The starting design is a nanobody that lays its CDR3 loop along a strand of Actinodefensin-associated protein B, from Actinomycetes, while CDR1, CDR2 and part of the framework cover the neighbouring surface.

Target: MSTVKLAPQVTLTRLTYGGAVLMNGVNLAIAECDEAQTVAIDELLAGGVLEGQLAQVLIAAGWVVMSDAG

Starting design: ELQLVESGGGLVQAGGSLTVSCAASGFALSDFHTGWSRQAPGKERELVAMITPRSHEYYADTVEGRFTISRDNAKNTLYLQMNSLKPEDTAMYYCVAVKAVRVQSIRRNIDYWGQGTQVTVSG

Structure prediction before any mutation:
Amino acid sequence: MSTVKLAPQVTLTRLTYGGAVLMNGVNLAIAECDEAQTVAIDELLAGGVLEGQLAQVLIAAGWVVMSDAG
Amino acid sequence: ELQLVESGGGLVQAGGSLTVSCAASGFALSDFHTGWSRQAPGKERELVAMITPRSHEYYADTVEGRFTISRDNAKNTLYLQMNSLKPEDTAMYYCVAVKAVRVQSIRRNIDYWGQGTQVTVSG
């Protein structure tokens, strides 16, 4: 089963009252996620479905990478 | 029009402390993700610390516990307090301000950089 994880140098920081920030510490890319997007990202990282426009954007923009389970 | 001006760099002994400052003009720091990036000769840039518009803080593992970022919104000034300095902390320290994009955006965020302030830690 392929899994998804944050790309190297990328952190996801959850905000106190909802939402999150994705940050790449090398190139200073920073993206804001609303509450729904944050939940979806959490579900994706926990082994959820690799479908939908958000998942494709996360992969294409380099926020996450595919990892083969093994 | 948008400007970031760093100050406070200098030569300091290992184990010492130093505060660097960044004065912003043309925009409110509280509207941006703001922080400090450093680069030593021959090394890649490293994001050292960042503070979000909502005051959440990020620190690189290499400085966590030793450095403290803060923002004074009234003075529109960003600070980095550096304690327990090591020779490895020697670098040019840049103030950065980033207007983040929404995660669904295909556009890269817009970032602004100061000219840097040199911190040299002698052992």
């Amino acid at each position: 089963m392929s899994t998804v994880k944050l790309a190297p140098q990328v952190t996801l920081t959850r905000l106190t009252y909802g939402g999150a920030v994705l940050m790449n510490g090398v190139n200073l890319a920073i993206a804001e996620c609303d509450e729904a997007q944050t939940v979806a990202i959490d579900e994706l990282l926990a082994g959820g479905v690799l479908e939908g426009q958000l998942a494709q954007v996360l992969i294409a923009a380099g926020w996450v990478v595919m990892s083969d389970a093994g | 029009e948008l400007q970031l001006v760093e100050s406070g760099g200098g030569l300091v002994q290992a184990g010492g402390s130093l505060t660097v400052s960044c004065a912003a003009s043309g925009f409110a720091l509280s509207d941006f993700h703001t922080g400090w990036s450093r680069q030593a000769p021959g090394k890649e840039r490293e994001l050292v610390a960042m503070i979000t518009p909502r005051s959440h803080e990020y620190y690189a593992d290499t400085v966590e516990g030793r450095f403290t970022i803060s923002r004074d919104n009234a003075k529109n000034t960003l600070y980095l307090q550096m304690n327990s300095l090591k020779p490895e902390d020697t670098a040019m320290y840049y103030c950065v301000a980033v207007k983040a994009v929404r995660v669904q955006s295909i556009r890269r965020n817009i970032d602004y950089w100061g000219q840097g302030t040199q911190v040299t830690v002698s052992g």

Residues are numbered sequentially along each chain, not by an antibody scheme. The binder's Val101 and Val103 pair their backbones with the target strand at Ile30 and Glu32. Beside this seam, the binder's His33, Leu47, Met50, Val96, Val98 and Trp113 cover a hydrophobic patch formed by target Val21, Met23, Leu28 and Ile30. All structures here are computed, and each change in binding is a model's estimate, not a measurement. Each step modifies the current lead, initially the starting design.

The first step, His56Gln + Ala100Arg, is predicted to weaken binding. In the lead, His56 of CDR2 rests on target Leu15, and Ala100 of CDR3 lies against target Ile30 and Glu32. The variant cannot be placed reliably, so its contacts are unknown. Arginine may be too large beside the paired strands, but either mutation could be responsible.

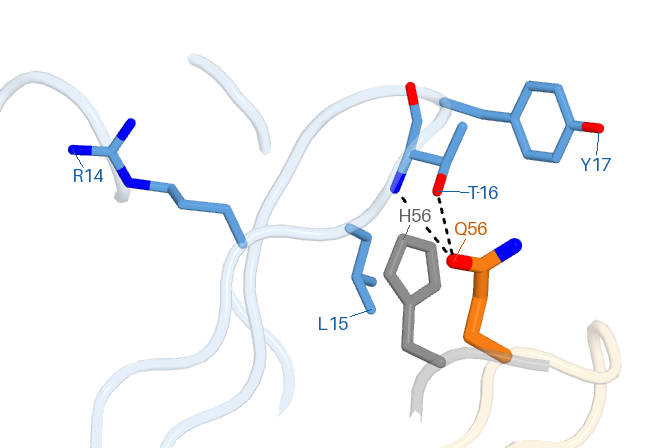
His56Gln near target Arg14 to Tyr17, with the old side chain gray, the new one orange and target residues blue. The close-ups each come from a single predicted structure, whose polar contacts are dashed; the description keeps to bonds found in a majority of the models.

Met50Glu also lowers predicted affinity. The CDR2 methionine sits against target Met23, and its replacement leaves no dependable model of the complex. A carboxylate is costly to strip of water, which probably makes it a poor partner for this nonpolar patch.

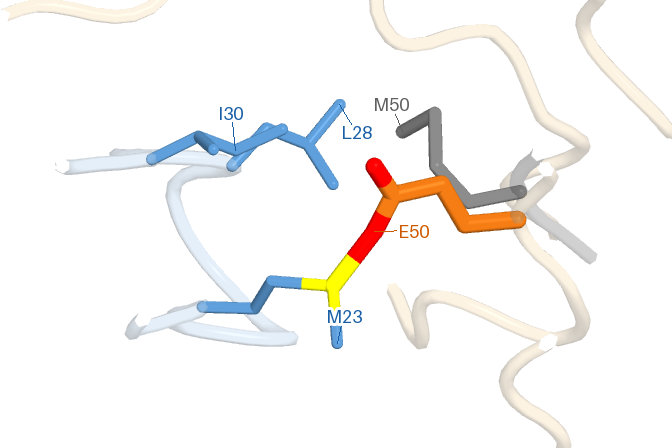
Met50Glu with target Met23, Leu28 and Ile30.

His33Tyr is predicted to strengthen binding, and the variant becomes the current lead. Like the histidine, this CDR1 tyrosine touches target Val21 and Ile30 and hydrogen-bonds to Glu32, but it also packs against that glutamate. The longer aromatic side chain seems well matched to a spot where hydrophobic surface meets a charged group.

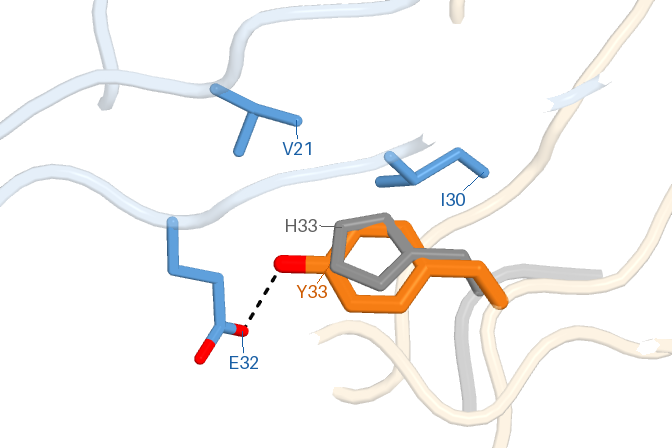
His33Tyr with target Val21, Ile30 and Glu32.

With Ile106Gly, predicted affinity is higher again, and the mutation is kept. The CDR3 isoleucine has no consistent partner, and glycine only grazes target Val57. Elsewhere, binder Val103 gains packing against target Glu32, while binder Met50 loses a contact with target Ile30. The benefit is probably indirect, with glycine's small size and flexible backbone letting the loop settle.

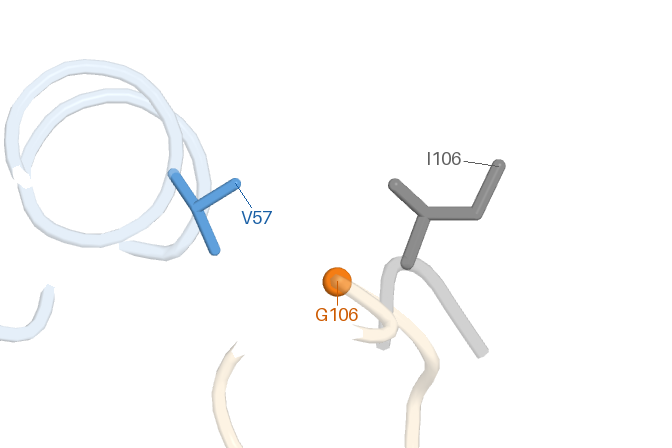
Ile106Gly with target Val57.

His56Phe + Asn109Phe is predicted to weaken binding sharply and is set aside. Phe56 extends the histidine's contacts with target Leu15 and Thr16 to Thr13 and Tyr17, and the binder's Met50 and Thr52 also gain contacts. In CDR3, however, Phe109 retains only the packing against target Ala29, giving up asparagine's hydrogen bonds to the backbone of Leu28 and Ile30. Leaving a strand edge without its polar partner may cost more than the added packing returns.

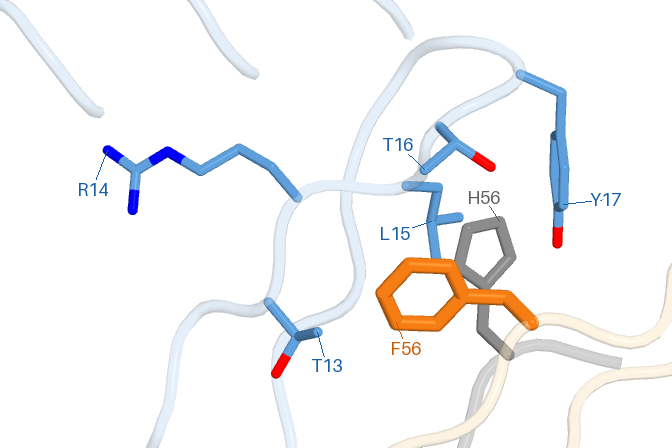
His56Phe with target Thr13 to Tyr17.

Tyr58Ile + Asn109Ser raises predicted affinity, and both mutations pass into the lead. In CDR2, Ile58 keeps tyrosine's contact with target Met23 and touches Thr13 in place of Thr11. Ser109 preserves the hydrogen bond to the target's Ile30 backbone, though it lets go of Leu28 and Ala29. Binder Thr52 also gains a hydrogen bond to target Tyr17. The smaller side chains may let the surfaces fit more closely, but their contributions cannot be separated.

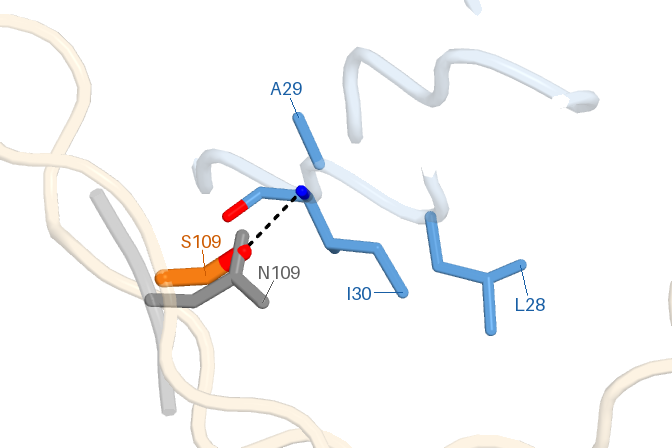
Asn109Ser with target Leu28, Ala29 and Ile30.

Ile58Pro + Arg108Ser has lower predicted affinity than this new lead. Proline abandons the packing against target Thr13 and Met23, and serine loses the CDR3 arginine's hydrogen bond to the backbone of target Asn27. The surrounding contacts shift too: binder Glu57 and Tyr59 find partners, while Glu44, Thr52 and His56 give up interactions. Proline, which lacks a backbone NH, may distort its strand, although the loss of arginine could matter as much.

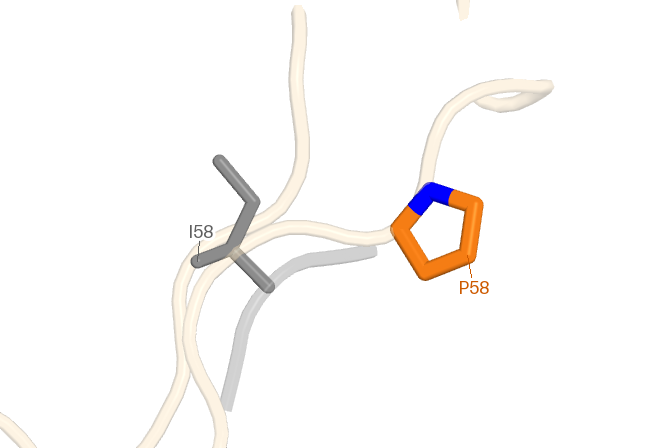
Ile58Pro, with the old binder laid onto the new pose and no target residue near enough to draw.

His56Phe, now on its own, leaves predicted affinity essentially unchanged, and the lead keeps histidine. The phenyl ring still lies on target Leu15 and Thr16 but cannot hydrogen-bond to the Thr16 backbone, so that bond appears dispensable. This points to Asn109Phe as the likelier cause of the earlier sharp drop, though the lead has changed in between.

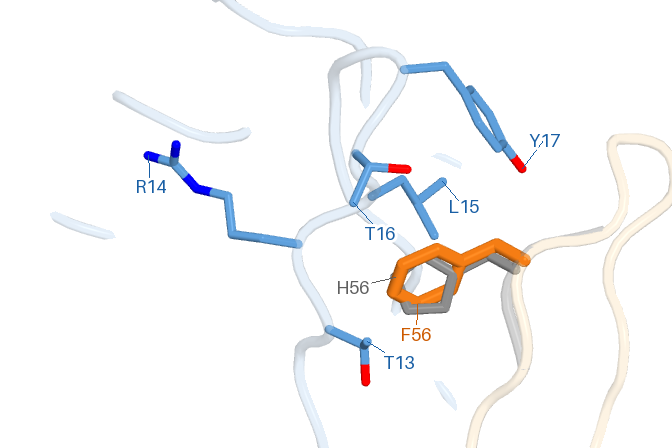
His56Phe beside target Thr13, Arg14, Leu15, Thr16 and Tyr17.

The next step, Val98Trp + Arg102His in CDR3, is predicted to weaken binding. Position 102 only brushes target Glu32 with either side chain. Trp98 keeps valine's contacts with target Leu28 and Ile30 and adds a hydrogen bond to the Leu28 backbone, but binder Val101 loses its backbone bond to target Ile30. One reading is that the bulky indole wedges the paired strands apart.

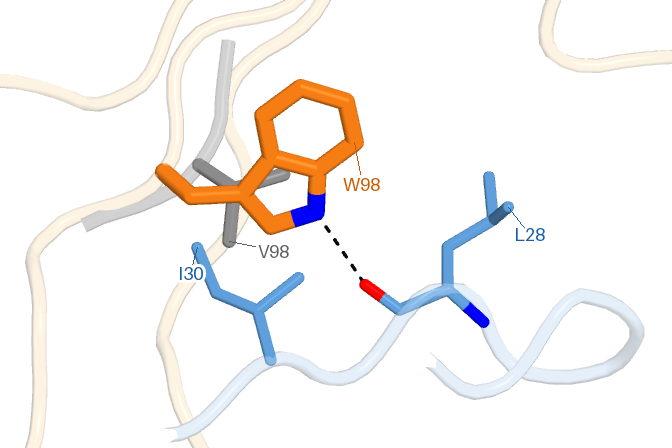
Val98Trp with target Leu28 and Ile30.

Val103Leu lowers predicted affinity as well. Valine nestles among target Ala31, Glu32, Cys33, Gln37 and Leu54, where strand meets helices. Leucine keeps the backbone bond to Glu32 but trades packing on the strand for the target's helical Val57 and Leu58, and binder Arg108 loses its bond to target Asn27. The site seems sized for the shorter, β-branched side chain.

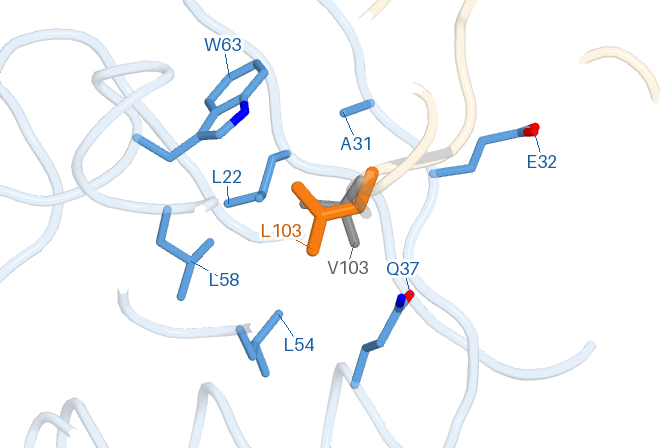
Val103Leu among target Leu22, Ala31, Glu32, Gln37, Leu54, Leu58 and Trp63.

Ile58Val makes no appreciable difference to predicted binding, so isoleucine stays. Valine, shorter by a carbon, still reaches target Met23 but no longer Thr13, suggesting that the Thr13 contact adds little.

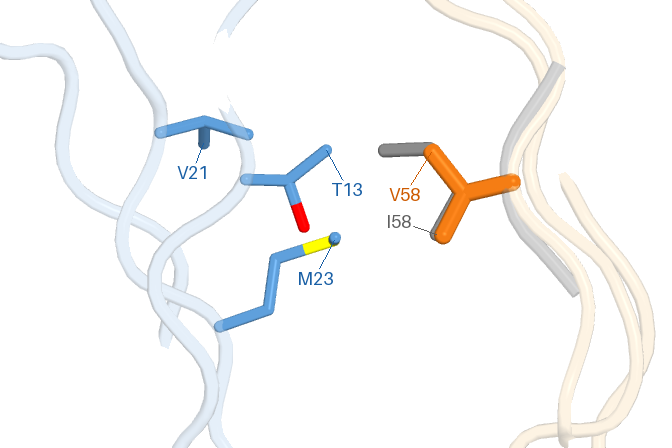
Ile58Val with target Thr13, Val21 and Met23.

For Ile58Gln + Gly106Trp, predicted affinity is far lower. Glutamine exchanges nonpolar contact with target Thr13 and Met23 for hydrogen bonds to Thr11 and Thr13, and tryptophan lies against target Val57 and Ala60, where glycine scarcely reaches. Meanwhile, binder Glu44 and Thr52 lose their bonds to target Gln9 and Tyr17, and binder Val103 its packing on target Glu32. Uncovering Met23, crowding the CDR3 loop, or both could explain the fall.

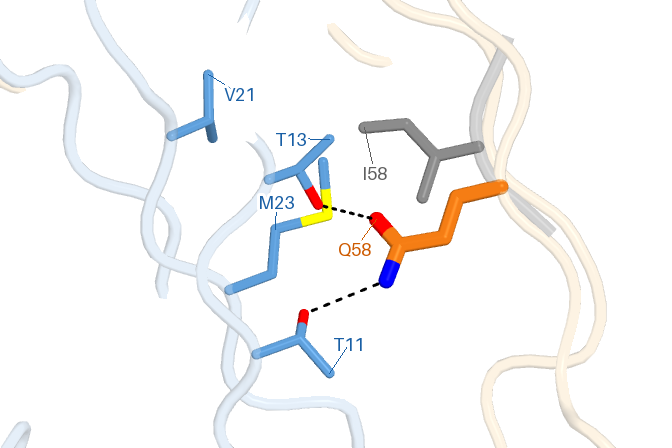
Ile58Gln with target Thr11, Thr13, Val21 and Met23.

Val101Ile + Ser109Thr is predicted to weaken binding greatly. Ile101 reproduces valine's backbone bonds and its contact with target Ala31. Thr109 presses on target Ala29 and Ile30 but loses serine's bond to the Ile30 backbone, and binder Arg108 releases target Asn27. The lost hydrogen bonds offer a possible explanation, implying little spare room along the strand, though neither mutation is tested alone.

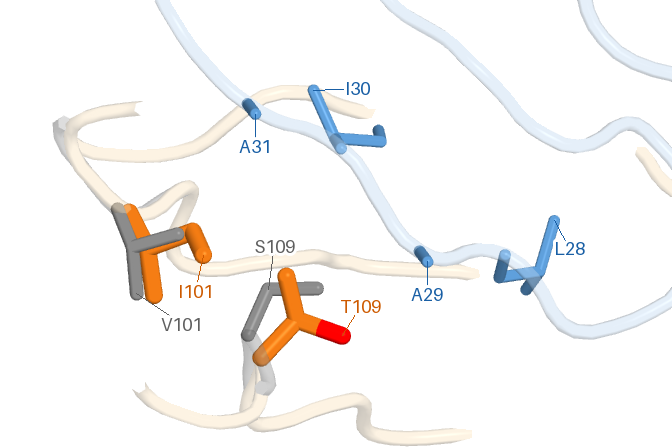
Val101Ile + Ser109Thr along target Leu28 to Ala31.

Val101Pro + Gln104Asp likewise brings a steep fall in predicted affinity. Asp104 maintains glutamine's hydrogen bond to target Gln37. Pro101 keeps the backbone bond to target Glu32 but, having no amide hydrogen to donate, loses the one to Ile30; its contact with Ala31 also goes. Binder Val103 comes away from target Gln37 and Leu54, and binder Arg108 from target Asn27. Disrupted strand pairing is a plausible cause, with the new negative charge perhaps contributing.

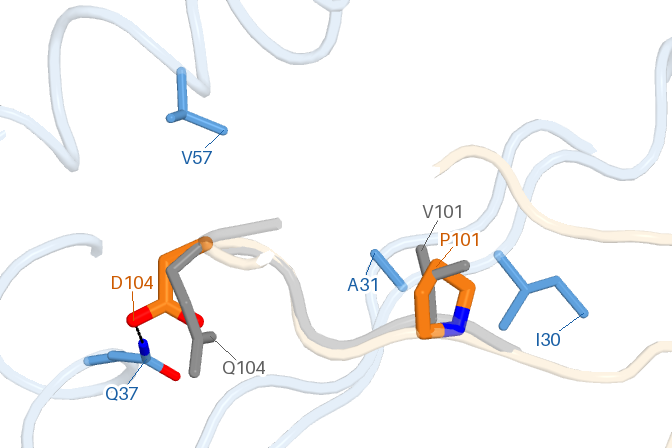
Val101Pro + Gln104Asp with target Ile30, Ala31, Gln37 and Val57.

With Tyr33Trp + Arg54Leu, binding is predicted to be much weaker. Tryptophan retains the contacts with target Val21 and Ile30 and the hydrogen bond to Glu32, but its packing shifts from Glu32 to Met23. In CDR2, leucine loses arginine's contact with target Tyr17, while binder Thr52 loses its bond to that tyrosine and binder His56 parts from target Thr16. Either mutation might be loosening CDR2 from this target loop.

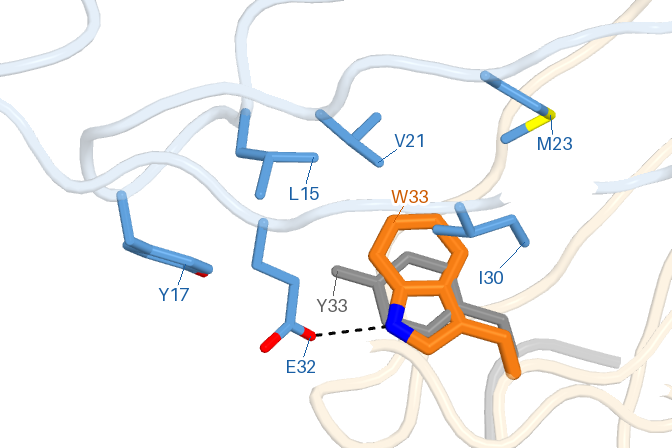
Tyr33Trp with target Leu15, Tyr17, Val21, Met23, Ile30 and Glu32.

His56Asn leaves predicted affinity about level and is not adopted. Asparagine preserves histidine's contacts with target Leu15 and Thr16, adds a hydrogen bond to the Thr16 side chain and touches Tyr17. The extra contacts bring no evident gain, consistent with a position that also accepts phenylalanine.

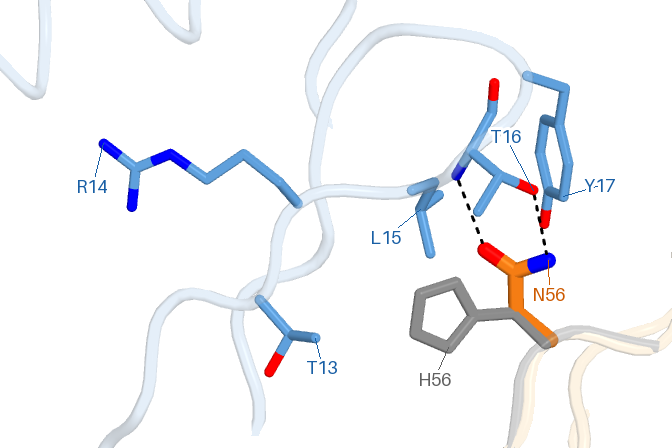
His56Asn with target Thr13 to Tyr17.

The best design overall is therefore His33Tyr + Tyr58Ile + Ile106Gly + Asn109Ser. Its interface is modelled with confidence, and its predicted affinity is far higher than that of the starting design.

Final design: ELQLVESGGGLVQAGGSLTVSCAASGFALSDFYTGWSRQAPGKERELVAMITPRSHEIYADTVEGRFTISRDNAKNTLYLQMNSLKPEDTAMYYCVAVKAVRVQSGRRSIDYWGQGTQVTVSG

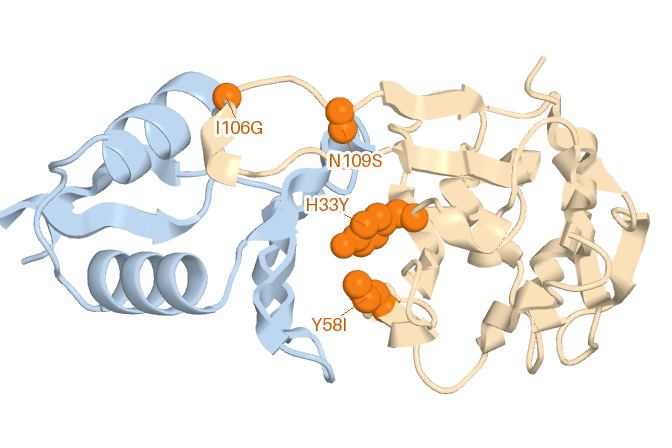
The final complex, with the target pale blue, the binder pale orange and side chains that differ from the start as orange spheres.

Against this target, the predictions favor a binder that pairs closely with the strand running from Leu28 to Cys33. In the binder's CDR3, that means valines at 101 and 103 with their backbone bonds intact, a small hydrogen-bonding serine at 109, and glycine at 106. Binder Arg108 may help secure the seam, since its bond to target Asn27 disappears in several variants predicted to bind less well.

Over the target's hydrophobic patch, the predictions favor tyrosine at binder position 33, where it also reaches target Glu32, methionine at 50, and a compact aliphatic residue, isoleucine or valine, at 58. Position 56 accepts histidine, phenylalanine or asparagine about equally. The predictions argue against a negative charge at 50 and a longer side chain at 103. Less certainly, because the evidence comes from paired mutations, they also disfavor proline at 58 or 101 and added bulk at 98, 100, 106 or 109, especially where new packing comes at the expense of hydrogen bonds to the target's strand.